The target is a bacterial DUF4357 domain-containing protein.

Target sequence: MLQEFIGNARLLVNTLGYKSFDTLEESSVGQQDEPTCFFIKTAKGADARGLVVADGFAVLKGSAIAASVVPSMAKSLSRLRDSLFEKGIVDAEFHFVKDHIFTSPSLAASVVLGRNANGRAVWKTAGNRALRDVEEDGLA

Starting nanobody, numbered sequentially along the chain: QVQLVESGGGLVQPRGSLRLSCAASGFDLAYYPPSWYRQAPGKEREMVSTIIPSGKPINYSDSVKGRFTISRDNAKNTVYLHMNSLKPEDTAVYYCNAGGKKRGPWGQGTQVTVSS

The two are predicted to dock like this:
Amino acid sequence: MLQEFIGNARLLVNTLGYKSFDTLEESSVGQQDEPTCFFIKTAKGADARGLVVADGFAVLKGSAIAASVVPSMAKSLSRLRDSLFEKGIVDAEFHFVKDHIFTSPSLAASVVLGRNANGRAVWKTAGNRALRDVEEDGLA
Amino acid sequence: QVQLVESGGGLVQPRGSLRLSCAASGFDLAYYPPSWYRQAPGKEREMVSTIIPSGKPINYSDSVKGRFTISRDNAKNTVYLHMNSLKPEDTAVYYCNAGGKKRGPWGQGTQVTVSS
């Protein structure tokens, strides 16, 4: 059996809730087949869902990015946000119309929030646990 | 107080031109993505165009592409809609909005009438 017990990448390509061959029968401790979902939600319009994936961090279809940005936002982040609109990945209502993989959780969070952000701190589970804490509790 | 004020509407002949202005007060428009909307009699309010904080237009409705241009002047805290080649179908009340998703703040609107 080459399956990891906890926290190894569960590939989720285009939709939330995909299941893969990852965990076989558990005898006493529950094991999830589904990847842990992380959230950002703010009063300023960010409302995003994301997953850790093998090659980065996926922001899921239907996620909203903040429409307003901060004055100090880096030009490279501004150009990245512009390119998402130009490529049709984010629509004129500021929602992802398809899943998109960013190279890191911090880059994904920064795009979503319209400011620099520490993704390991700001991406949180439904139980309000930061990505950092989830990774430290049992994920390699 | 947060406020948007549209101006520049009026009566214009077909194929004419008009520039609408939306002046913001009480907040800095430079960090927002203002949109122009319009509402023709008996129709729902529809998005015309949006300009994001970087200054890039990201949406024009198909009915106005190539004829209308959205722009902004951050020093004047103002967004513009430059309207060329006007048609009777462009007759509507034009509104600006700073929040994007039809959320406030809204301006009071400015009437554009293109004679038939």
């Amino acid at each position: 059996m080459l399956q990891e017990f906890i926290g190894n990448a569960r590939l989720l390509v285009n939709t939330l809730g995909y299941k893969s061959f990852d965990t076989l029968e558990e005898s006493s401790v529950g094991q999830q087949d589904e990847p842990t979902c992380f959230f950002i939600k703010t009063a300023k319009g960010a409302d995003a869902r994301g997953l850790v994936v093998a090659d980065g961090f996926a922001v899921l279809k239907g996620s909203a990015i903040a429409a307003s940005v901060v004055p100090s936002m880096a030009k490279s982040l501004s150009r990245l946000r512009d390119s998402l609109f130009e490529k049709g990945i984010v629509d004129a209502e500021f929602h992802f119309v398809k899943d998109h993989i960013f190279t890191s959780p911090s880059l994904a969070a920064s795009v979503v929030l319209g400011r620099n952000a520490n993704g390991r701190a700001v991406w949180k589970t439904a139980g309000n646990r930061a990505l950092r804490d989830v990774e430290e509790d049992g994920l390699a | 107080q947060v406020q948007l004020v549209e101006s520049g509407g009026g009566l214009v002949q077909p194929r004419g031109s008009l520039r609408l202005s939306c002046a913001a007060s009480g907040f800095d428009l430079a960090y927002y993505p203002p949109s122009w909307y319009r509402q023709a009699p008996g129709k729902e309010r529809e998005m015309v165009s949006t300009i994001i904080p970087s200054g890039k237009p990201i949406n024009y409705s198909d009915s106005v592409k190539g004829r209308f241009t959205i722009s902004r002047d951050n020093a004047k805290n103002t967004v513009y809609l430059h309207m060329n080649s006007l048609k009777p179908e462009d007759t509507a009340v034009y509104y600006c909005n700073a929040g994007g998703k039809k959320r406030g703040p809204w301006g009071q609107g400015t009437q554009v009438t293109v004679s038939s």

All structures and outcomes here are computed from models of the binding interface, not measured.

## Mutant 1

The binder's substitutions are Y to T at position 31 and S to N at position 54. Y31, in CDR1, rests on target P71 and makes a backbone-to-backbone hydrogen bond with target V69. S54, in CDR2, hydrogen-bonds to target D82.

Introduce the pair and predicted binding declines. The mutant cannot be placed reliably on the target, so the cause is unclear, and the starting design remains the baseline.

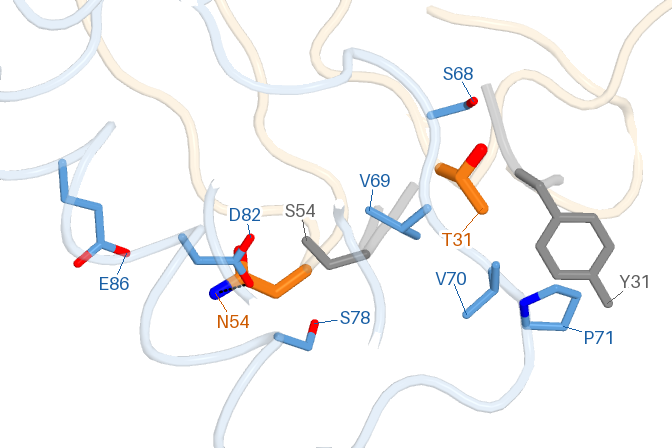
Y to T at position 31 and S to N at position 54 near target V69, P71 and D82, with old side chains gray, new ones orange and target residues blue. Dashes in these pictures mark polar contacts in a single prediction; a bond that most other predictions lack is treated as absent in the text.

## Mutant 2

Here K changes to H at position 56 and I to W at position 58. K56 lies against target D82 and forms a salt bridge with E86, while I58 nestles against target F85, A92 and F94.

This variant is predicted to bind worse, and its pose is uncertain. Lost charge or added bulk could be responsible. Neither substitution is kept.

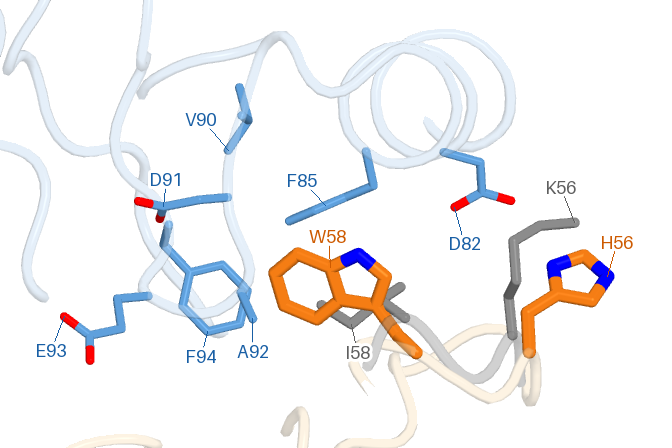
K to H at position 56 and I to W at position 58, overlaid on the baseline pose near target D82, F85, A92 and F94.

## Mutant 3

CDR1 receives Y to K at position 32 and P to Y at position 33. Y32 contacts target S68, and P33 contacts target A67 and F94.

The predicted outlook for binding is strongly positive. K32 still meets S68, while Y33 spans target A67, S68, F85 and F94 and hydrogen-bonds to R81. Binder Y31 gains contact with V69, although CDR2 loses some hold on target V69 and D82. Tyrosine plausibly helps by offering a ring to the phenylalanines and a hydroxyl to the arginine, but the substitutions are not tested separately. Both enter the baseline.

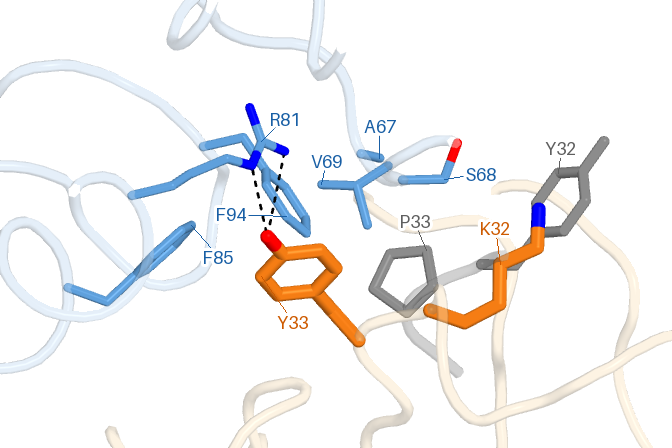
Y to K at position 32 and P to Y at position 33 beside target A67, S68, R81, F85 and F94.

## Mutant 4

The substitutions are T to I at position 50 and G to A at position 99, in CDR3. T50 only grazes target A92, and G99 grazes target A67.

Making both brings no real shift in predicted binding. I50 reaches target F94 and binder K101 settles against target A67, but binder I58 loses target A92. These changes may cancel, and the baseline stands.

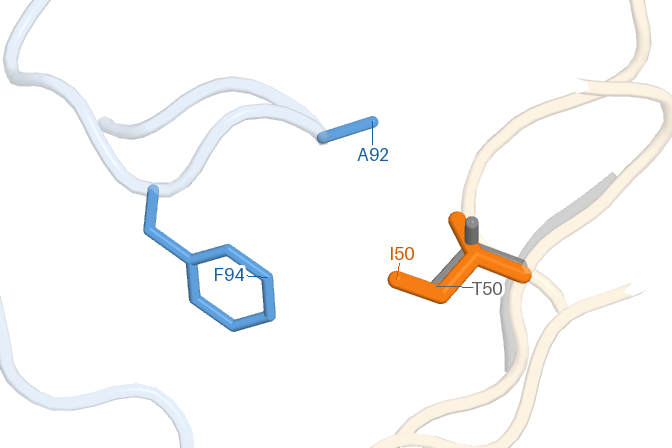
T to I at position 50 near target A92 and F94.

## Mutant 5

This mutant combines Y to F at position 33 with K to E at position 101. Y33 holds the target patch around F85 and F94 and bonds to R81. K101 lightly brushes target E93, F94 and H95.

The variant is expected to bind far worse, and no dependable pose emerges. Phenylalanine lacks the hydroxyl for R81, and glutamate brings negative charge near E93. Either could matter, and both are dropped.

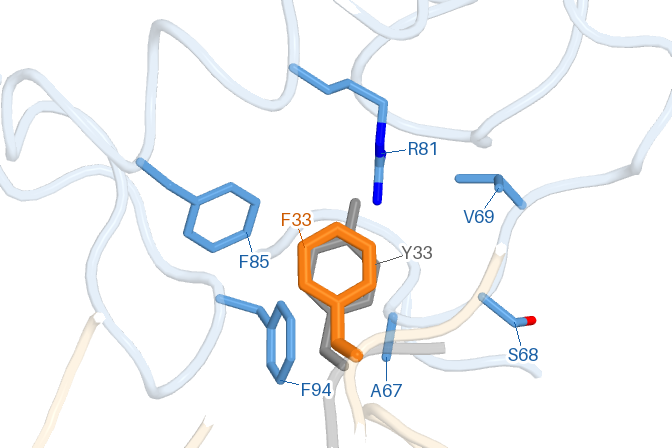
Y to F at position 33 near target A67, R81, F85 and F94.

## Mutant 6

Next come Y to D at position 31 and Y to R at position 33. Y31 lies along target V69, V70 and P71, and Y33 sits by target R81, F85 and F94.

The computed outlook is strongly negative, with no trustworthy pose. Aspartate probably suits the nonpolar loop poorly, and arginine may be repelled by R81. The baseline keeps both tyrosines.

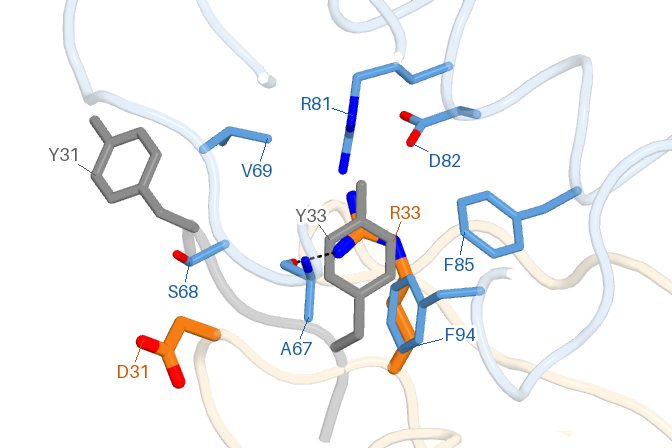
Y to D at position 31 and Y to R at position 33 near target V69, R81, F85 and F94.

## Mutant 7

Y changes to Q at position 33, and K to R at position 101. Y33 joins the target's aromatic patch to R81, while K101 skims target E93 to H95.

Introduce these and predicted binding falls sharply, leaving the pose unresolved. Glutamine can hydrogen-bond but has no ring, which may be the greater loss, since position 101 keeps its charge. The pair is discarded.

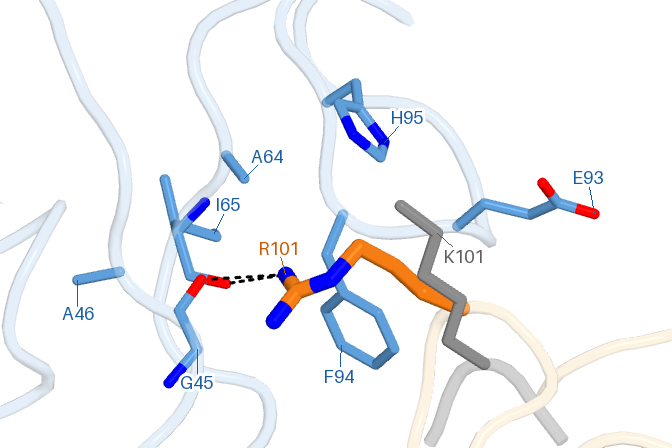
K to R at position 101 near target G45, I65, E93 and F94.

## Mutant 8

CDR2 takes P to H at position 53 and K to H at position 56. P53 has faint contact with target D82, and K56 rests against target E86.

This variant binds far worse in the model. H53 brushes target S78 and D82, H56 still meets E86, and binder S54 gains a backbone hydrogen bond to D82. These contacts do not explain the drop, though losing proline's rigidity or lysine's charge might. The baseline is unchanged.

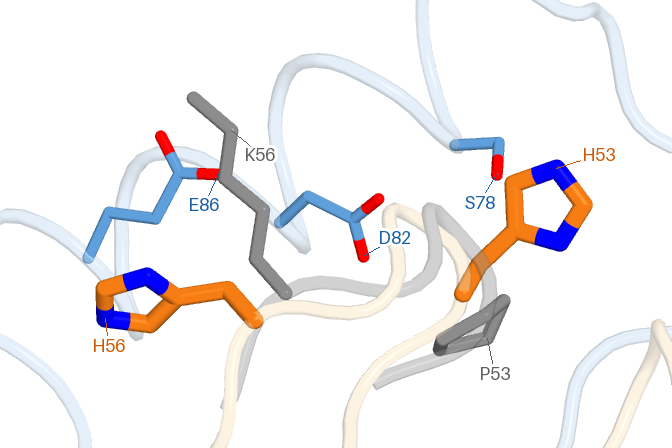
P to H at position 53 and K to H at position 56 facing target S78, D82 and E86.

## Mutant 9

The pair is S to K at position 54 and K to A at position 56. S54 sits at the edge of target D82 and E86, and K56 leans on E86.

The predicted outlook is strongly unfavorable. K54 only skims D82, and A56 hardly reaches E86. A lysine at position 54 apparently cannot stand in for the one at 56, and neither substitution is retained.

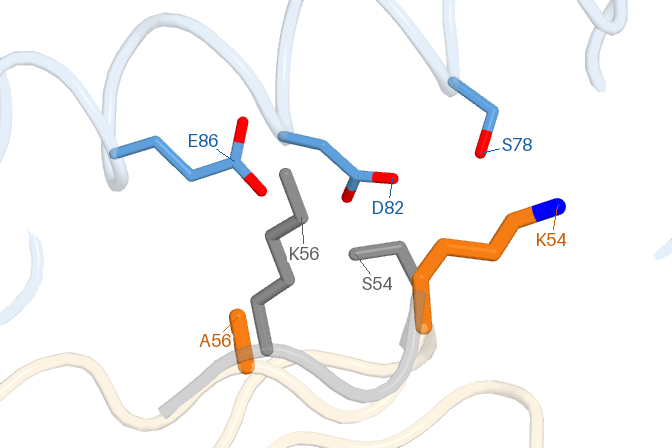
S to K at position 54 and K to A at position 56 near target S78, D82 and E86.

## Mutant 10

This mutant carries I to W at position 58 and G to S at position 99. I58 contacts target F85 and A92, and G99 grazes target A67.

Together they bring a decline in predicted binding, so the baseline holds. W58 keeps both neighbors, adds target D91 and hydrogen-bonds to the F85 backbone. Binder S54 also bonds to target D82, while S99 stays peripheral. The contacts leave the loss unexplained, but both mutants containing W58 fare worse.

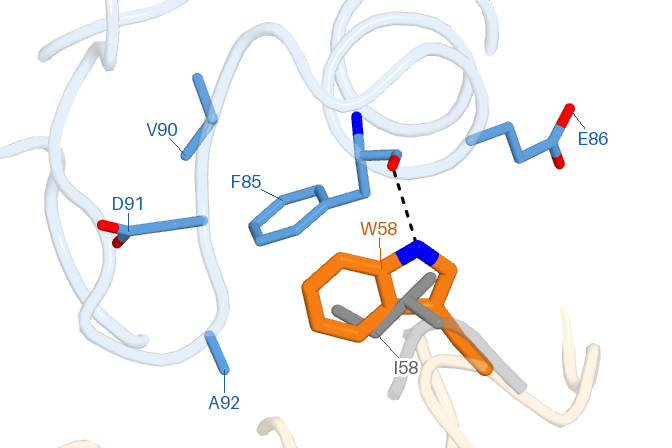
I to W at position 58 beside target F85, D91 and A92.

## Mutant 11

Here S changes to R at position 54 and G to L at position 99. S54 lightly touches target D82 and E86, as G99 does target A67.

The variant is predicted to bind far worse and is set aside. R54 forms a salt bridge with D82 but approaches the like charge of target R79. L99 adds no firm contact, and binder I58 loses target A92. Repulsion or poorly accommodated bulk may outweigh the salt bridge.

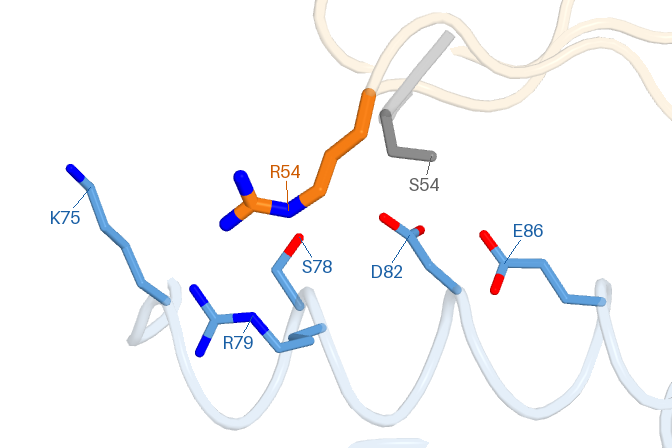
S to R at position 54 among target R79, D82 and E86.

## Mutant 12

Y to Q at position 33 is now paired with K to E at position 101. Y33 engages target R81, F85 and F94, and K101 sits loosely by target E93.

The computed outlook is strongly negative, and the pose is again uncertain. Every mutant that replaces Y33 fares this way, whatever its other substitution, which suggests that the tyrosine anchors the interface. It stays in the baseline, as does K101.

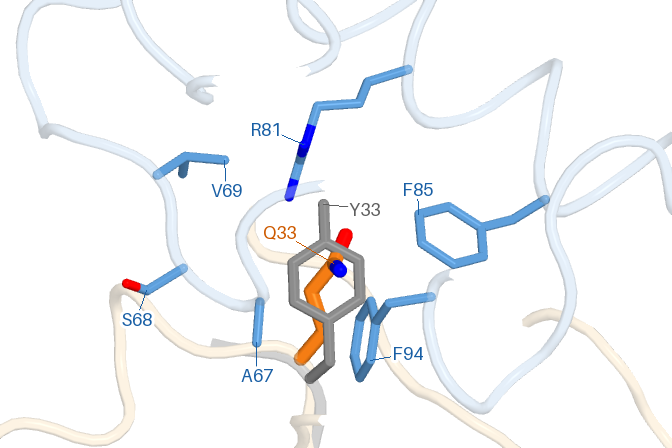
Y to Q at position 33 near target A67, R81, F85 and F94.

## Mutant 13

The substitutions are Y to L at position 31 and I to T at position 52. Y31 covers target V69, V70 and P71, and I52 contacts target D82 and F85.

Introduce both and predicted binding improves. L31 preserves the loop contacts and the backbone bond to V69. T52 keeps D82 but gives up F85. Binder P53 regains target V69, S54 hydrogen-bonds to D82 again, and K56 returns to D82. Leucine seems to supply enough nonpolar surface, while the smaller threonine may let CDR2 settle against the target's helix. The pair joins the baseline.

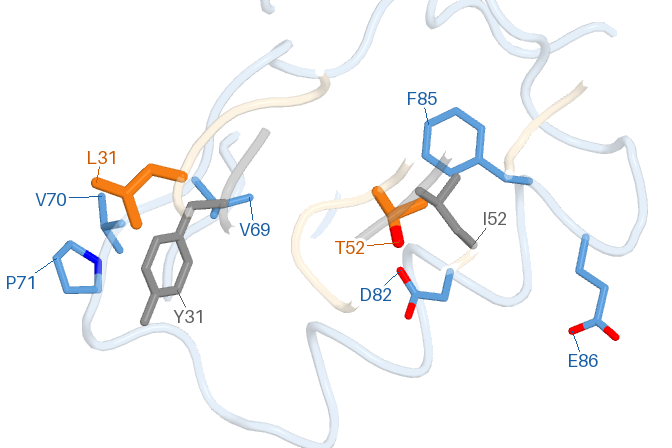
Y to L at position 31 and I to T at position 52 near target V69, P71, D82 and F85.

## Mutant 14

K changes to H at position 56, and R to T at position 103. K56 rests on target D82, and R103 brushes target K44 and G45.

This variant is expected to bind worse. H56 only skims target D82 and E86, and T103 makes no lasting contact. A shorter, mostly neutral histidine probably serves this acidic patch less well than lysine. Neither substitution is kept.

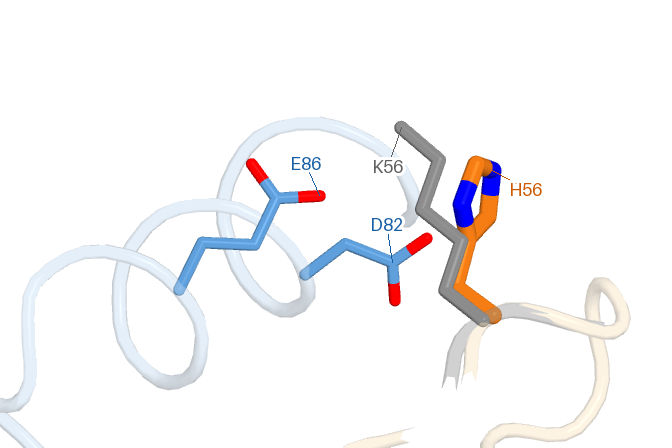
K to H at position 56 near target D82 and E86.

## Mutant 15

CDR3 receives K to R at position 101 and R to K at position 103. In this baseline K101 lies against target E93, F94 and H95, while R103 grazes target K44 and G45.

The predicted outlook is positive, and both are kept. R101 stays against E93 and F94 and hydrogen-bonds to the backbone of target G45, I65 and E93. K103 has no stable contact, and binder framework residue M47 meets target A92. Arginine's branched set of hydrogen-bond donors is the likeliest source of the gain, which also points to Q33 as the liability in mutant 7.

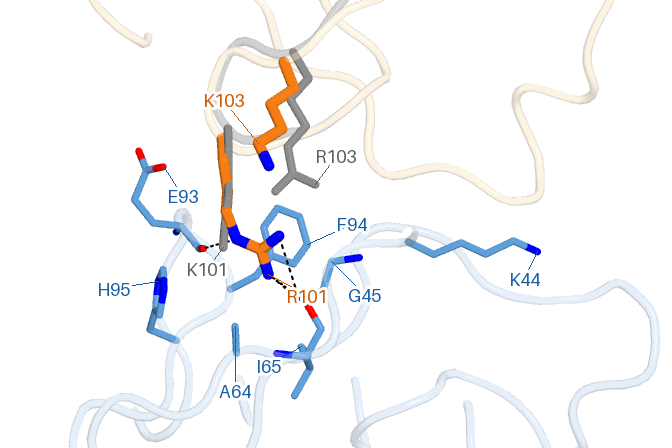
K to R at position 101 and R to K at position 103 near target K44, G45, I65 and E93.

## What the predictions favor

Mutant 15 is the best design overall, carrying L31, K32, Y33, T52, R101 and K103. Its interface is modelled with confidence, and it is predicted to bind far better than the starting nanobody.

Final sequence: QVQLVESGGGLVQPRGSLRLSCAASGFDLALKYPSWYRQAPGKEREMVSTITPSGKPINYSDSVKGRFTISRDNAKNTVYLHMNSLKPEDTAVYYCNAGGRKKGPWGQGTQVTVSS

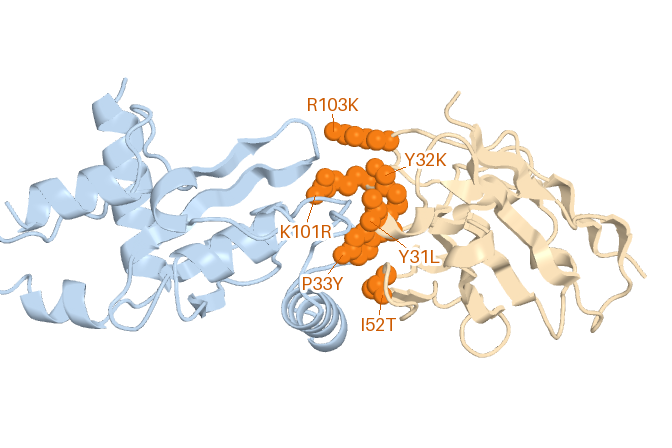
The final complex, with the target pale blue, the binder pale orange and side chains that differ from the start as orange spheres.

The predictions favor tyrosine at binder position 33, with its ring against target F85 and F94 and its hydroxyl available to R81. Beside it, K32 meets target S68, and a sizeable nonpolar residue such as L31 covers the target's V69 to P71 loop. The target's acidic helix face around D82 is best served by compact T52 and S54 together with the long, positive K56. I58 suits target F85 and A92, and R101 supplies donors to the target backbone around G45, I65 and E93.

Because every substitution is tested in a pair, the cautions are inferences. The models disfavor replacing Y33 or K56, enlarging S54, and placing tryptophan at position 58. Acidic residues at 31 or 101, histidine at 53, and anything larger than alanine at 99 also appear only in mutants predicted to bind worse.